Interviewer: A methionine on a helix of the target, an anti-sigma factor antagonist from Mycobacteriales, lies where the CDR1 and CDR3 loops of a nanobody meet.

The target sequence is: MTEQSGDPVTPTAFGIEKSQADHAVVLAVSGEVDMLTAPQLVEAIQTALAAGPPALIVDLSKVDFLASAGMTVLVTANAQVAPPTRFAVVADGPATSRPIKLMGIDSVFPLYRTLDSALSSLAGE

The starting nanobody is: QLQLVESGGGLVQPGGSLRLSCEASGFTVSGAFMYWYRQAPGKQRELVAFILTEGIEHYADSVKGRFTISRDNAKNTVYLQMNSLRPEDTAIYYCAKKEFEYGEDSEYWGKGTPVTVSS

Computed backbone of the complex, before any changes:
Amino acid sequence: MTEQSGDPVTPTAFGIEKSQADHAVVLAVSGEVDMLTAPQLVEAIQTALAAGPPALIVDLSKVDFLASAGMTVLVTANAQVAPPTRFAVVADGPATSRPIKLMGIDSVFPLYRTLDSALSSLAGE
Amino acid sequence: QLQLVESGGGLVQPGGSLRLSCEASGFTVSGAFMYWYRQAPGKQRELVAFILTEGIEHYADSVKGRFTISRDNAKNTVYLQMNSLRPEDTAIYYCAKKEFEYGEDSEYWGKGTPVTVSS
């Protein structure tokens, strides 16, 4: 029994899973990040930052689409992060890192291809 | 249909100031990510600053503290105030609008306004 029961093809549902990896809070996002779903990501980021973690990573590895509204959330999150908390984004693919780079916002926050790379970089600090 | 017209460039001495303007038509600047880029001779075009629809600003490290991006929604215009200019700021400055939705991207660029910083 799986999520493929009676439906022919279902788009990935939007979701955010919070976890801890080393010294970082990781928000693993799935599905589509657009005007309808972006507010949930804002809330998750705000909640995670309120706890004052050493690092916050937004992992977009399972995101199928990242609209301008989602990119705004990431830029805004980076602007709201206060030292000593560090912020990074994980993305590698046409749905995520490509639009981030095309929109010129990859210079705003650290962008890593993999979660392991982000964790290694933040640990060396 | 969409147009971006830059103005305000010119020759200025080191330490001087210029204000660049980018007048937009065919869309509303408050509804777009608006950018300033520059390109020095023989170099790749580089980001200088941008302003989000919500008004959050970002600056390249090389210009932070010296340049300010702003917009006037009533005039549908974006500005770049450039203070404490240096010879390395010499470039053609471009205004741009960028969008990305569902695998489609659009970029609109002005023709640029030249800035020369020389003693």

What surrounds that methionine?

Designer: Target Met103 belongs to a largely helical, hydrophobic patch. The binder's Phe33, Tyr35, Lys98 and Phe100 gather around it, while CDR2 covers target Thr72, Val75 and their neighbours. Numbering is sequential along each chain and follows no antibody scheme. All structures and binding effects here are computed estimates, untested by experiment. Each candidate is ranked against the parent sequence, meaning the best design so far.

Interviewer: Good or bad for binding: Tyr102Phe in the binder?

Designer: Neither, by prediction. This CDR3 tyrosine only grazes target Phe65, and phenylalanine makes no lasting contact, so the hydroxyl seems dispensable. The parent sequence stays.

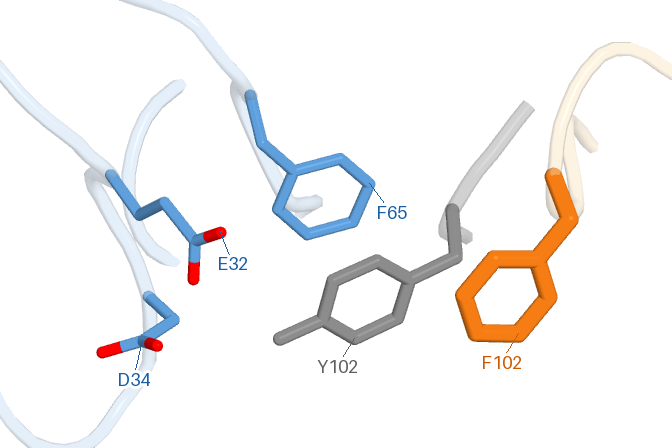
Tyr102Phe, with the old side chain gray, the new one orange, and target Glu32, Asp34 and Phe65 blue. In every panel, a dashed line is a polar contact in that particular model; the text counts only contacts that most of the models share.

Interviewer: Does binding get worse or better with Lys98Glu?

Designer: Far worse, the prediction says. In CDR3, Lys98 hydrogen-bonds to the backbone of target Leu102 and rests against Met103. With glutamate, the nanobody has no reliable placement. Reversing the charge and removing a hydrogen-bond donor probably suits that backbone poorly.

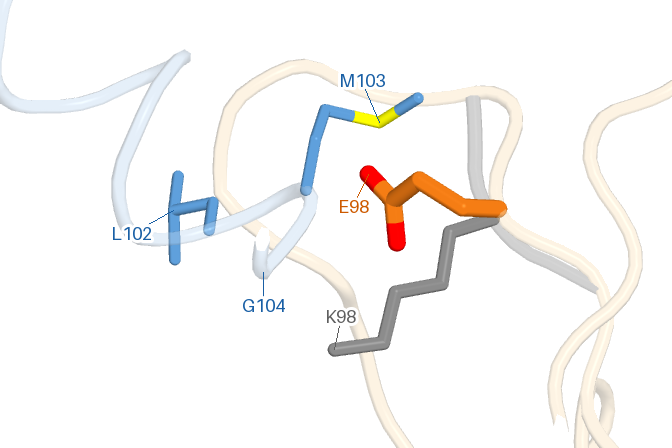
Lys98Glu laid onto the parent's pose, with target Leu102, Met103 and Gly104.

Interviewer: Suppose Tyr35Thr were present. Would this become a poorer binder?

Designer: Yes, a poorer one is predicted. Tyr35 in CDR1 touches target Met103 and hydrogen-bonds to its backbone, and threonine seems too short for either job. Binder Phe100 gains hydrogen bonds to target Ser68, but Phe33 loses its contact there, and binder Leu52 and Glu54 let go of target Thr72.

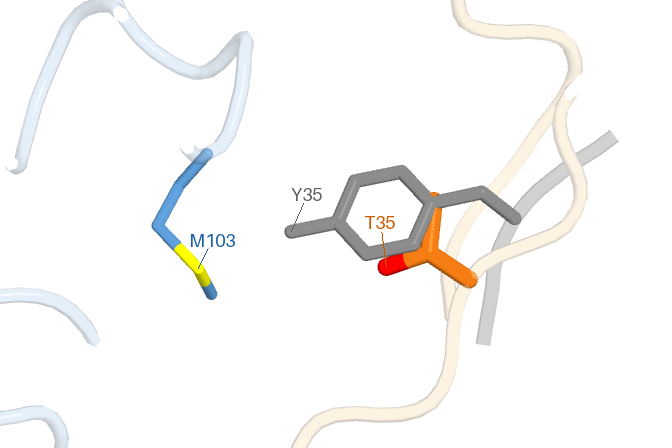
Tyr35Thr beside target Met103.

Interviewer: Would a candidate with Phe33Ser, Tyr35Trp and Leu52Asn bind less well than the parent sequence?

Designer: Yes, far less well in the prediction. Phe33 in CDR1 normally meets target Ser68 and Met103, and Leu52 in CDR2 meets Thr72 and Val75. Both become polar, while tryptophan removes Tyr35's hydroxyl. No convincing complex emerges, and the blame cannot be assigned to one mutation.

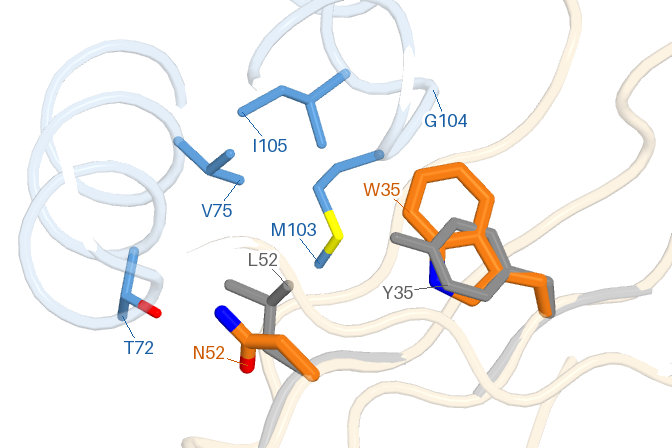
Leu52Asn and Tyr35Trp laid onto the parent's pose, with target Thr72, Val75, Met103 and Ile105.

Interviewer: Is Leu52Met a favourable change?

Designer: It is predicted to be neutral. Methionine, also hydrophobic, keeps leucine's contacts with target Thr72 and Val75. Binder Phe50 loses touch with Val75, and Phe100 with Met103, at no apparent net cost. Leucine stays.

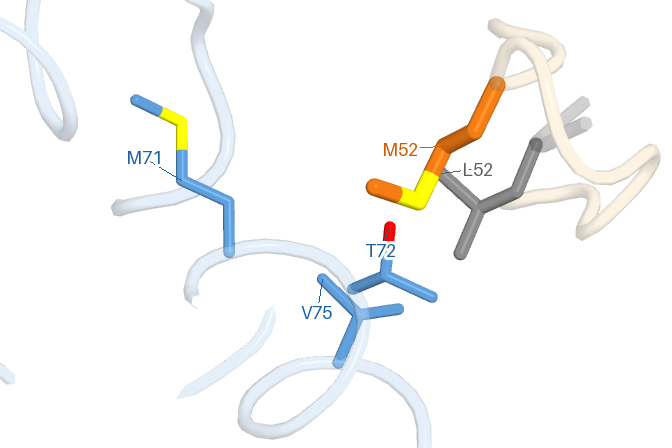
Leu52Met with target Met71, Thr72 and Val75.

Interviewer: Is binding worse or better with Tyr102Val?

Designer: Neither; computed binding is about unchanged. Valine settles against target Phe65, which tyrosine only brushes, but binder Glu54 loses target Thr72 and Phe100 loses target Leu102. These shifts may cancel, and the mutation is not kept.

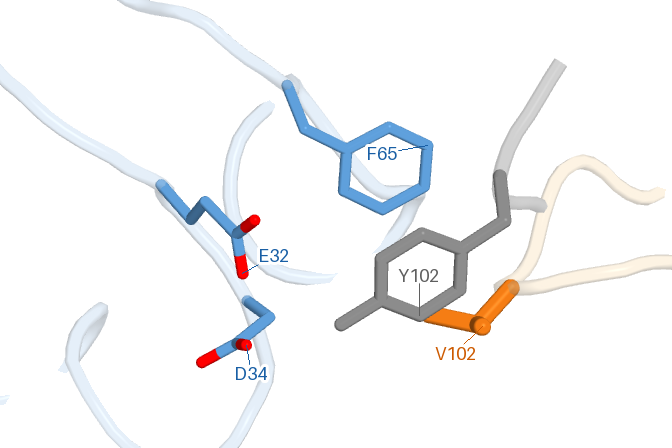
Tyr102Val with target Glu32, Asp34 and Phe65.

Interviewer: Good or bad for binding: Phe33Thr?

Designer: Very bad, by prediction. The ring lies against target Ser68 and Met103, and without it the binding position becomes uncertain. A small, polar threonine probably cannot cover the same surface.

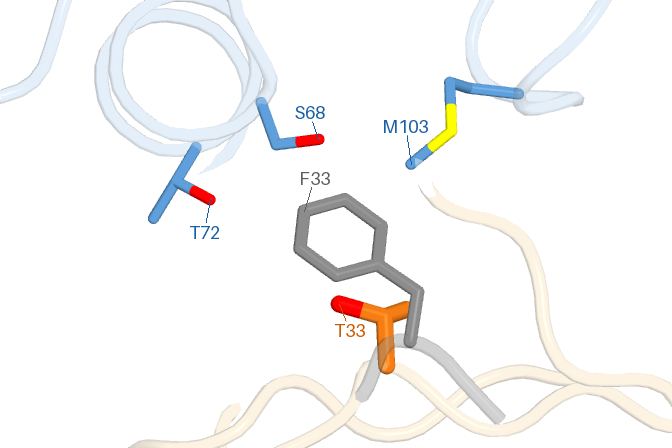
Phe33Thr with target Ser68, Thr72 and Met103.

Interviewer: Does binding get worse or better with Glu54Tyr, Lys98Trp and Phe100Gln?

Designer: Much worse is the expectation. In the parent, Glu54 touches target Thr72, Lys98 bonds to the target backbone, and Phe100 in CDR3 nestles among Met71, Pro99, Leu102 and Met103. The candidate finds no dependable fit. Polar glutamine in that greasy patch could be responsible, but so could either new ring.

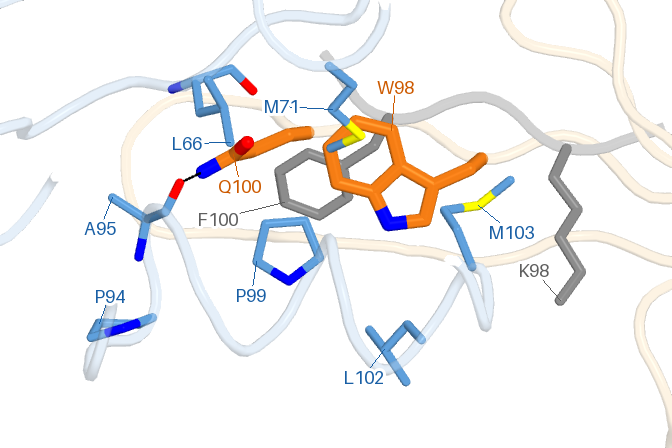
Phe100Gln and Lys98Trp with target Met71, Pro99, Leu102 and Met103.

Interviewer: Suppose Phe100Gly, Tyr102Val and Asp105Ser were present. Would the binder be poorer?

Designer: Yes, poorer as modelled. Glycine gives up the ring's hydrophobic contacts and only skims target Met103, while serine scarcely reaches Leu102, the aspartate's partner. Valine contacts target Phe65 and Ala95. Since Tyr102Val alone is neutral, the other two mutations are likelier causes.

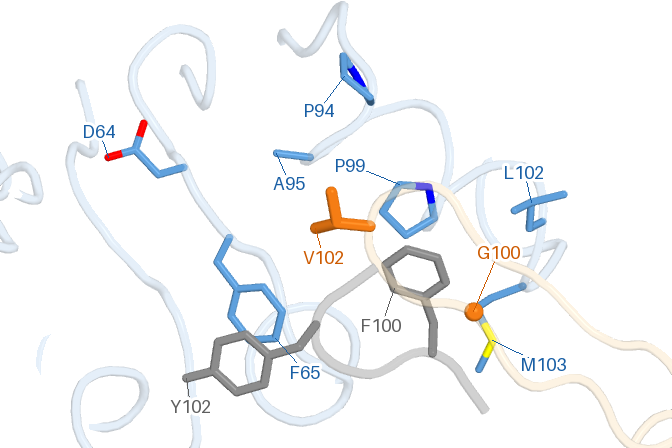
Phe100Gly and Tyr102Val with target Phe65, Ala95, Pro99, Leu102 and Met103.

Interviewer: Would Phe33Thr, His58Gln and Glu101Val together bind less well than the parent sequence?

Designer: Yes, predicted binding falls sharply, with no trustworthy arrangement of the complex. His58 in CDR2 normally touches target Val108, whereas Glu101 in CDR3 has no stable partner. Phe33Thr is very damaging alone, so this says little about the others, except that they do not rescue it.

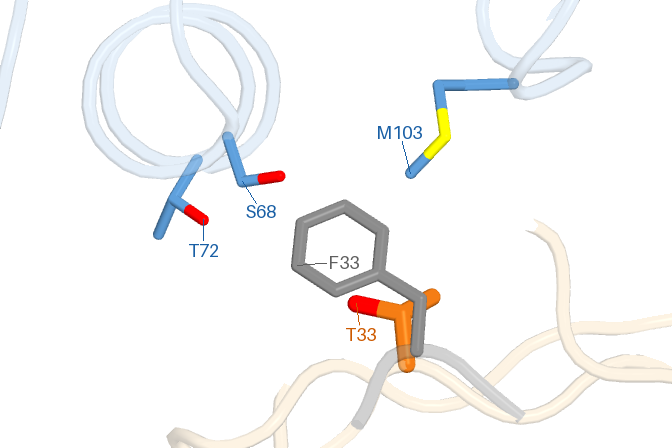
Phe33Thr laid onto the parent's pose, with target Ser68, Thr72 and Met103.

Interviewer: Is Asp105Leu a favourable change?

Designer: Yes, favourable in the prediction, and it enters the parent sequence. Both side chains reach from CDR3 to target Leu102, but leucine plausibly suits that hydrophobic neighbour better than a charge does. Binder Phe33 also trades target Ser68 for Met71, Thr72 and Ile105, although Tyr35 loses its packing against Met103, and Glu54 against Thr72.

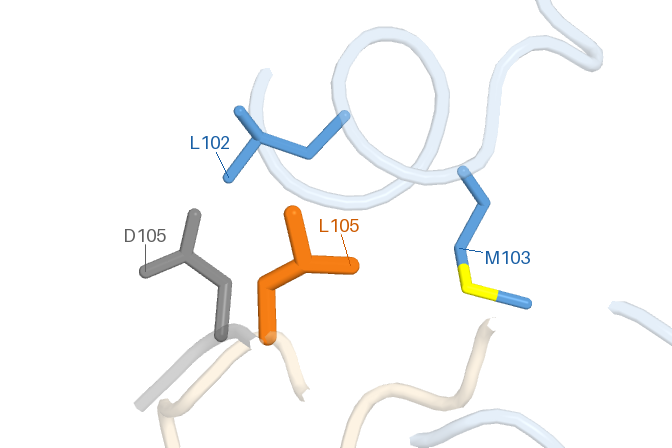
Asp105Leu with target Leu102 and Met103.

Interviewer: Is binding worse or better with Phe50Val, Phe100Leu and Leu105Arg?

Designer: Far worse, as computed. In CDR2, valine loses Phe50's hold on target Ile105 and Val108. In this parent, Phe100 contacts target Met71, Pro99 and Met103, and its backbone hydrogen-bonds to Ser68; leucine retains only Pro99. Arginine still reaches target Leu102 but puts a charge beside it. All three may contribute.

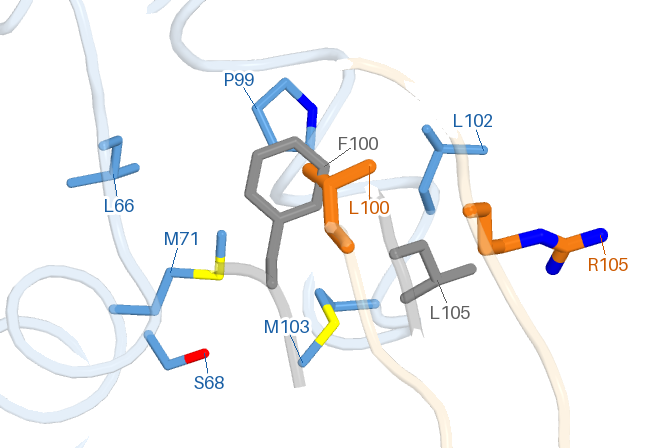
Phe100Leu and Leu105Arg with target Ser68, Met71, Pro99, Leu102 and Met103.

Interviewer: Good or bad for binding: Ser30Gly, Thr53Gly and Glu101Thr?

Designer: Good, by prediction, and all three carry forward. Positions 30 in CDR1 and 53 in CDR2 have no stable contact before or after. Glu101 grazes target Phe65, Ala67 and Ser68, and threonine grazes just Phe65 and Ser68. Binder Tyr35 regains its packing against Met103, but the contacts neither clearly explain the gain nor single out a mutation.

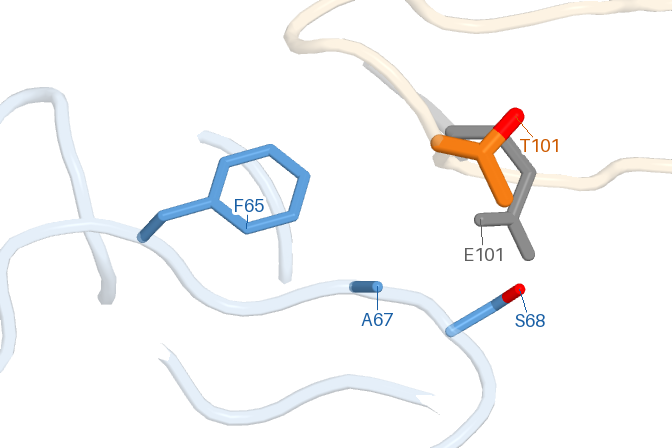
Glu101Thr with target Phe65, Ala67 and Ser68.

Interviewer: Does binding get worse or better with Leu52Val?

Designer: Better is predicted, so valine joins the parent sequence. It keeps target Thr72 and gives up Val75. Nearby, binder Ile56 gains target Ala79, while Tyr35 again loses its Met103 packing. The shorter side chain may let CDR2 sit more comfortably against the helix.

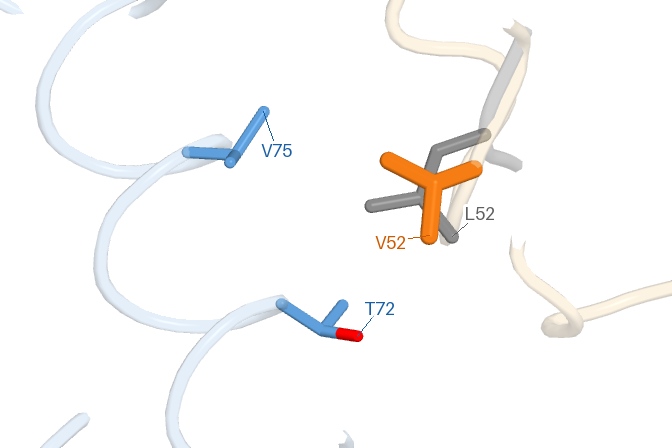
Leu52Val with target Thr72 and Val75.

Interviewer: Suppose Phe33Asp, Gly53Ala and Phe100Thr were present. Would the binder be poorer?

Designer: Yes, it is expected to be far poorer, with no credible placement. The parent's Phe33 now spans target Ser68, Met71, Thr72, Val75, Met103 and Ile105. Swapping it and Phe100 for small charged or polar residues probably strips away central hydrophobic packing. Gly53 only brushes target Thr72, and alanine's own effect is unknown.

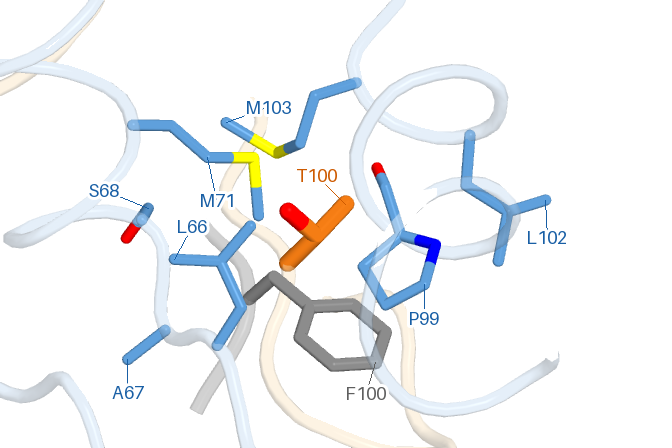
Phe100Thr laid onto the parent's pose, with target Ser68, Met71, Pro99 and Met103.

Interviewer: Would the Gly31Tyr candidate bind less well than the parent sequence?

Designer: No, about as well in the model. Neither residue at this CDR1 position makes lasting contact with the target, so the added ring apparently has nothing to engage. Glycine stays.

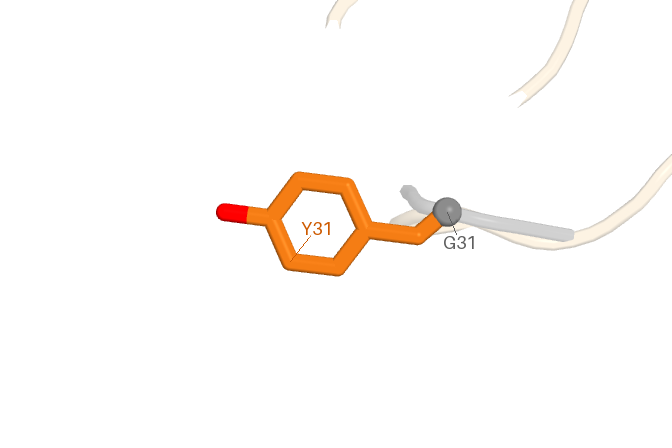
Gly31Tyr, with no target residue close enough to be drawn.

Interviewer: Is Tyr35Asn a favourable change?

Designer: No, it is predicted to be strongly unfavourable. The hydrogen bond to target Met103's backbone disappears, and binder Phe33 loses Ser68, Met71 and Val75. Asparagine, like threonine, can donate a hydrogen bond but probably lacks the reach. Tyrosine may also help position the neighbouring ring.

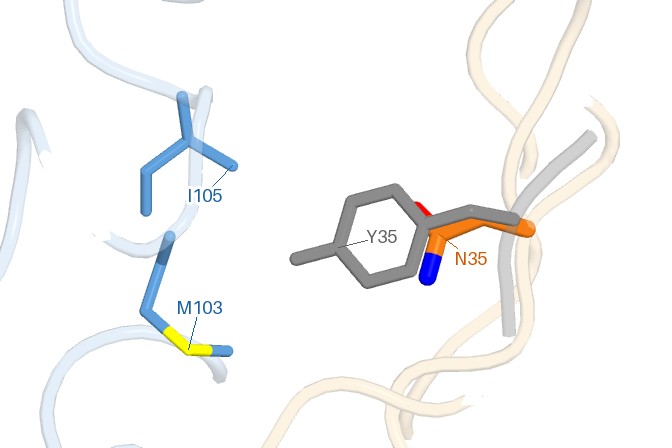
Tyr35Asn with target Met103 and Ile105.

Interviewer: Is binding worse or better with Phe33Leu?

Designer: Far worse, as modelled. Phenylalanine's broad footprint shrinks to glancing contacts with target Thr72 and Met103. Leucine is hydrophobic too, which suggests that the ring's size and flat shape matter here.

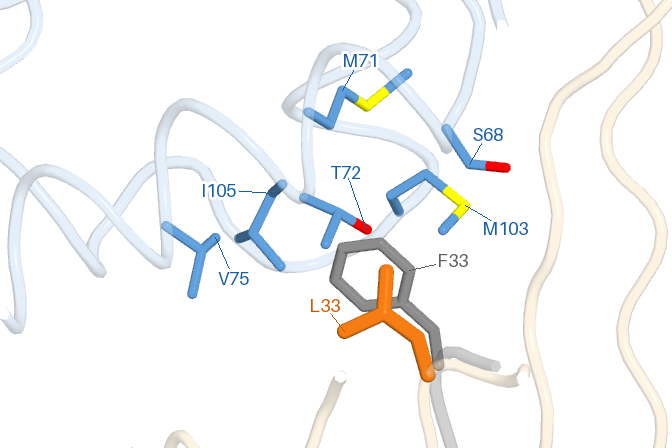
Phe33Leu with target Ser68, Met71, Thr72, Val75, Met103 and Ile105.

Interviewer: Which candidate ranks highest overall?

Designer: The one combining Ser30Gly, Leu52Val, Thr53Gly, Glu101Thr and Asp105Leu. Its predicted binding is far better than the starting nanobody's, and its interface is modelled with confidence.

Its sequence is: QLQLVESGGGLVQPGGSLRLSCEASGFTVGGAFMYWYRQAPGKQRELVAFIVGEGIEHYADSVKGRFTISRDNAKNTVYLQMNSLRPEDTAIYYCAKKEFTYGELSEYWGKGTPVTVSS

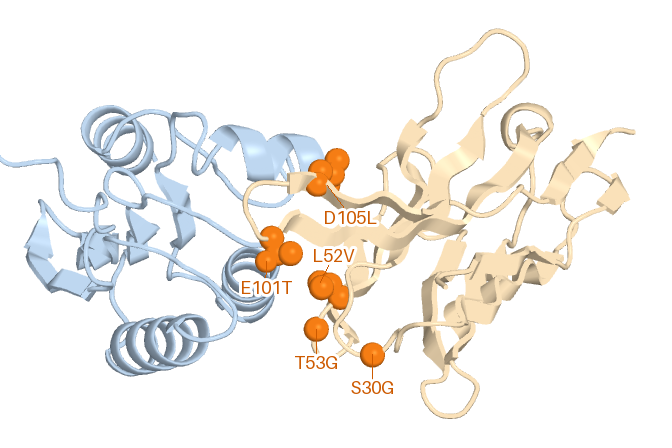
The whole final complex, with the target pale blue, the binder pale orange and the side chains that differ from the start as orange spheres.

Interviewer: What does this target want from a binder?

Designer: The predictions favour aromatic rings around target Met103. The binder's Phe33 bridges to the helix carrying Met71 and Val75, Tyr35 reaches the Met103 backbone with a hydrogen bond, and Phe100 covers Met71 and Pro99 while its backbone bonds to Ser68. Lysine at binder position 98 is strongly preferred to glutamate.

Around that core, they favour hydrophobic side chains: binder Leu105 against target Leu102, a compact Val52 against Thr72, and Phe50 against Val75, Ile105 and Val108. The case for Phe50 and Phe100 rests on contacts and combined mutations, so it is less direct. Binder Ile56 and His58 complete the surface, while positions 31 and 102 tolerate the substitutions tried. The changes to avoid are smaller residues at 33, even leucine, short polar residues at 35, a negative charge at 98, and probably any loss of the ring at 100.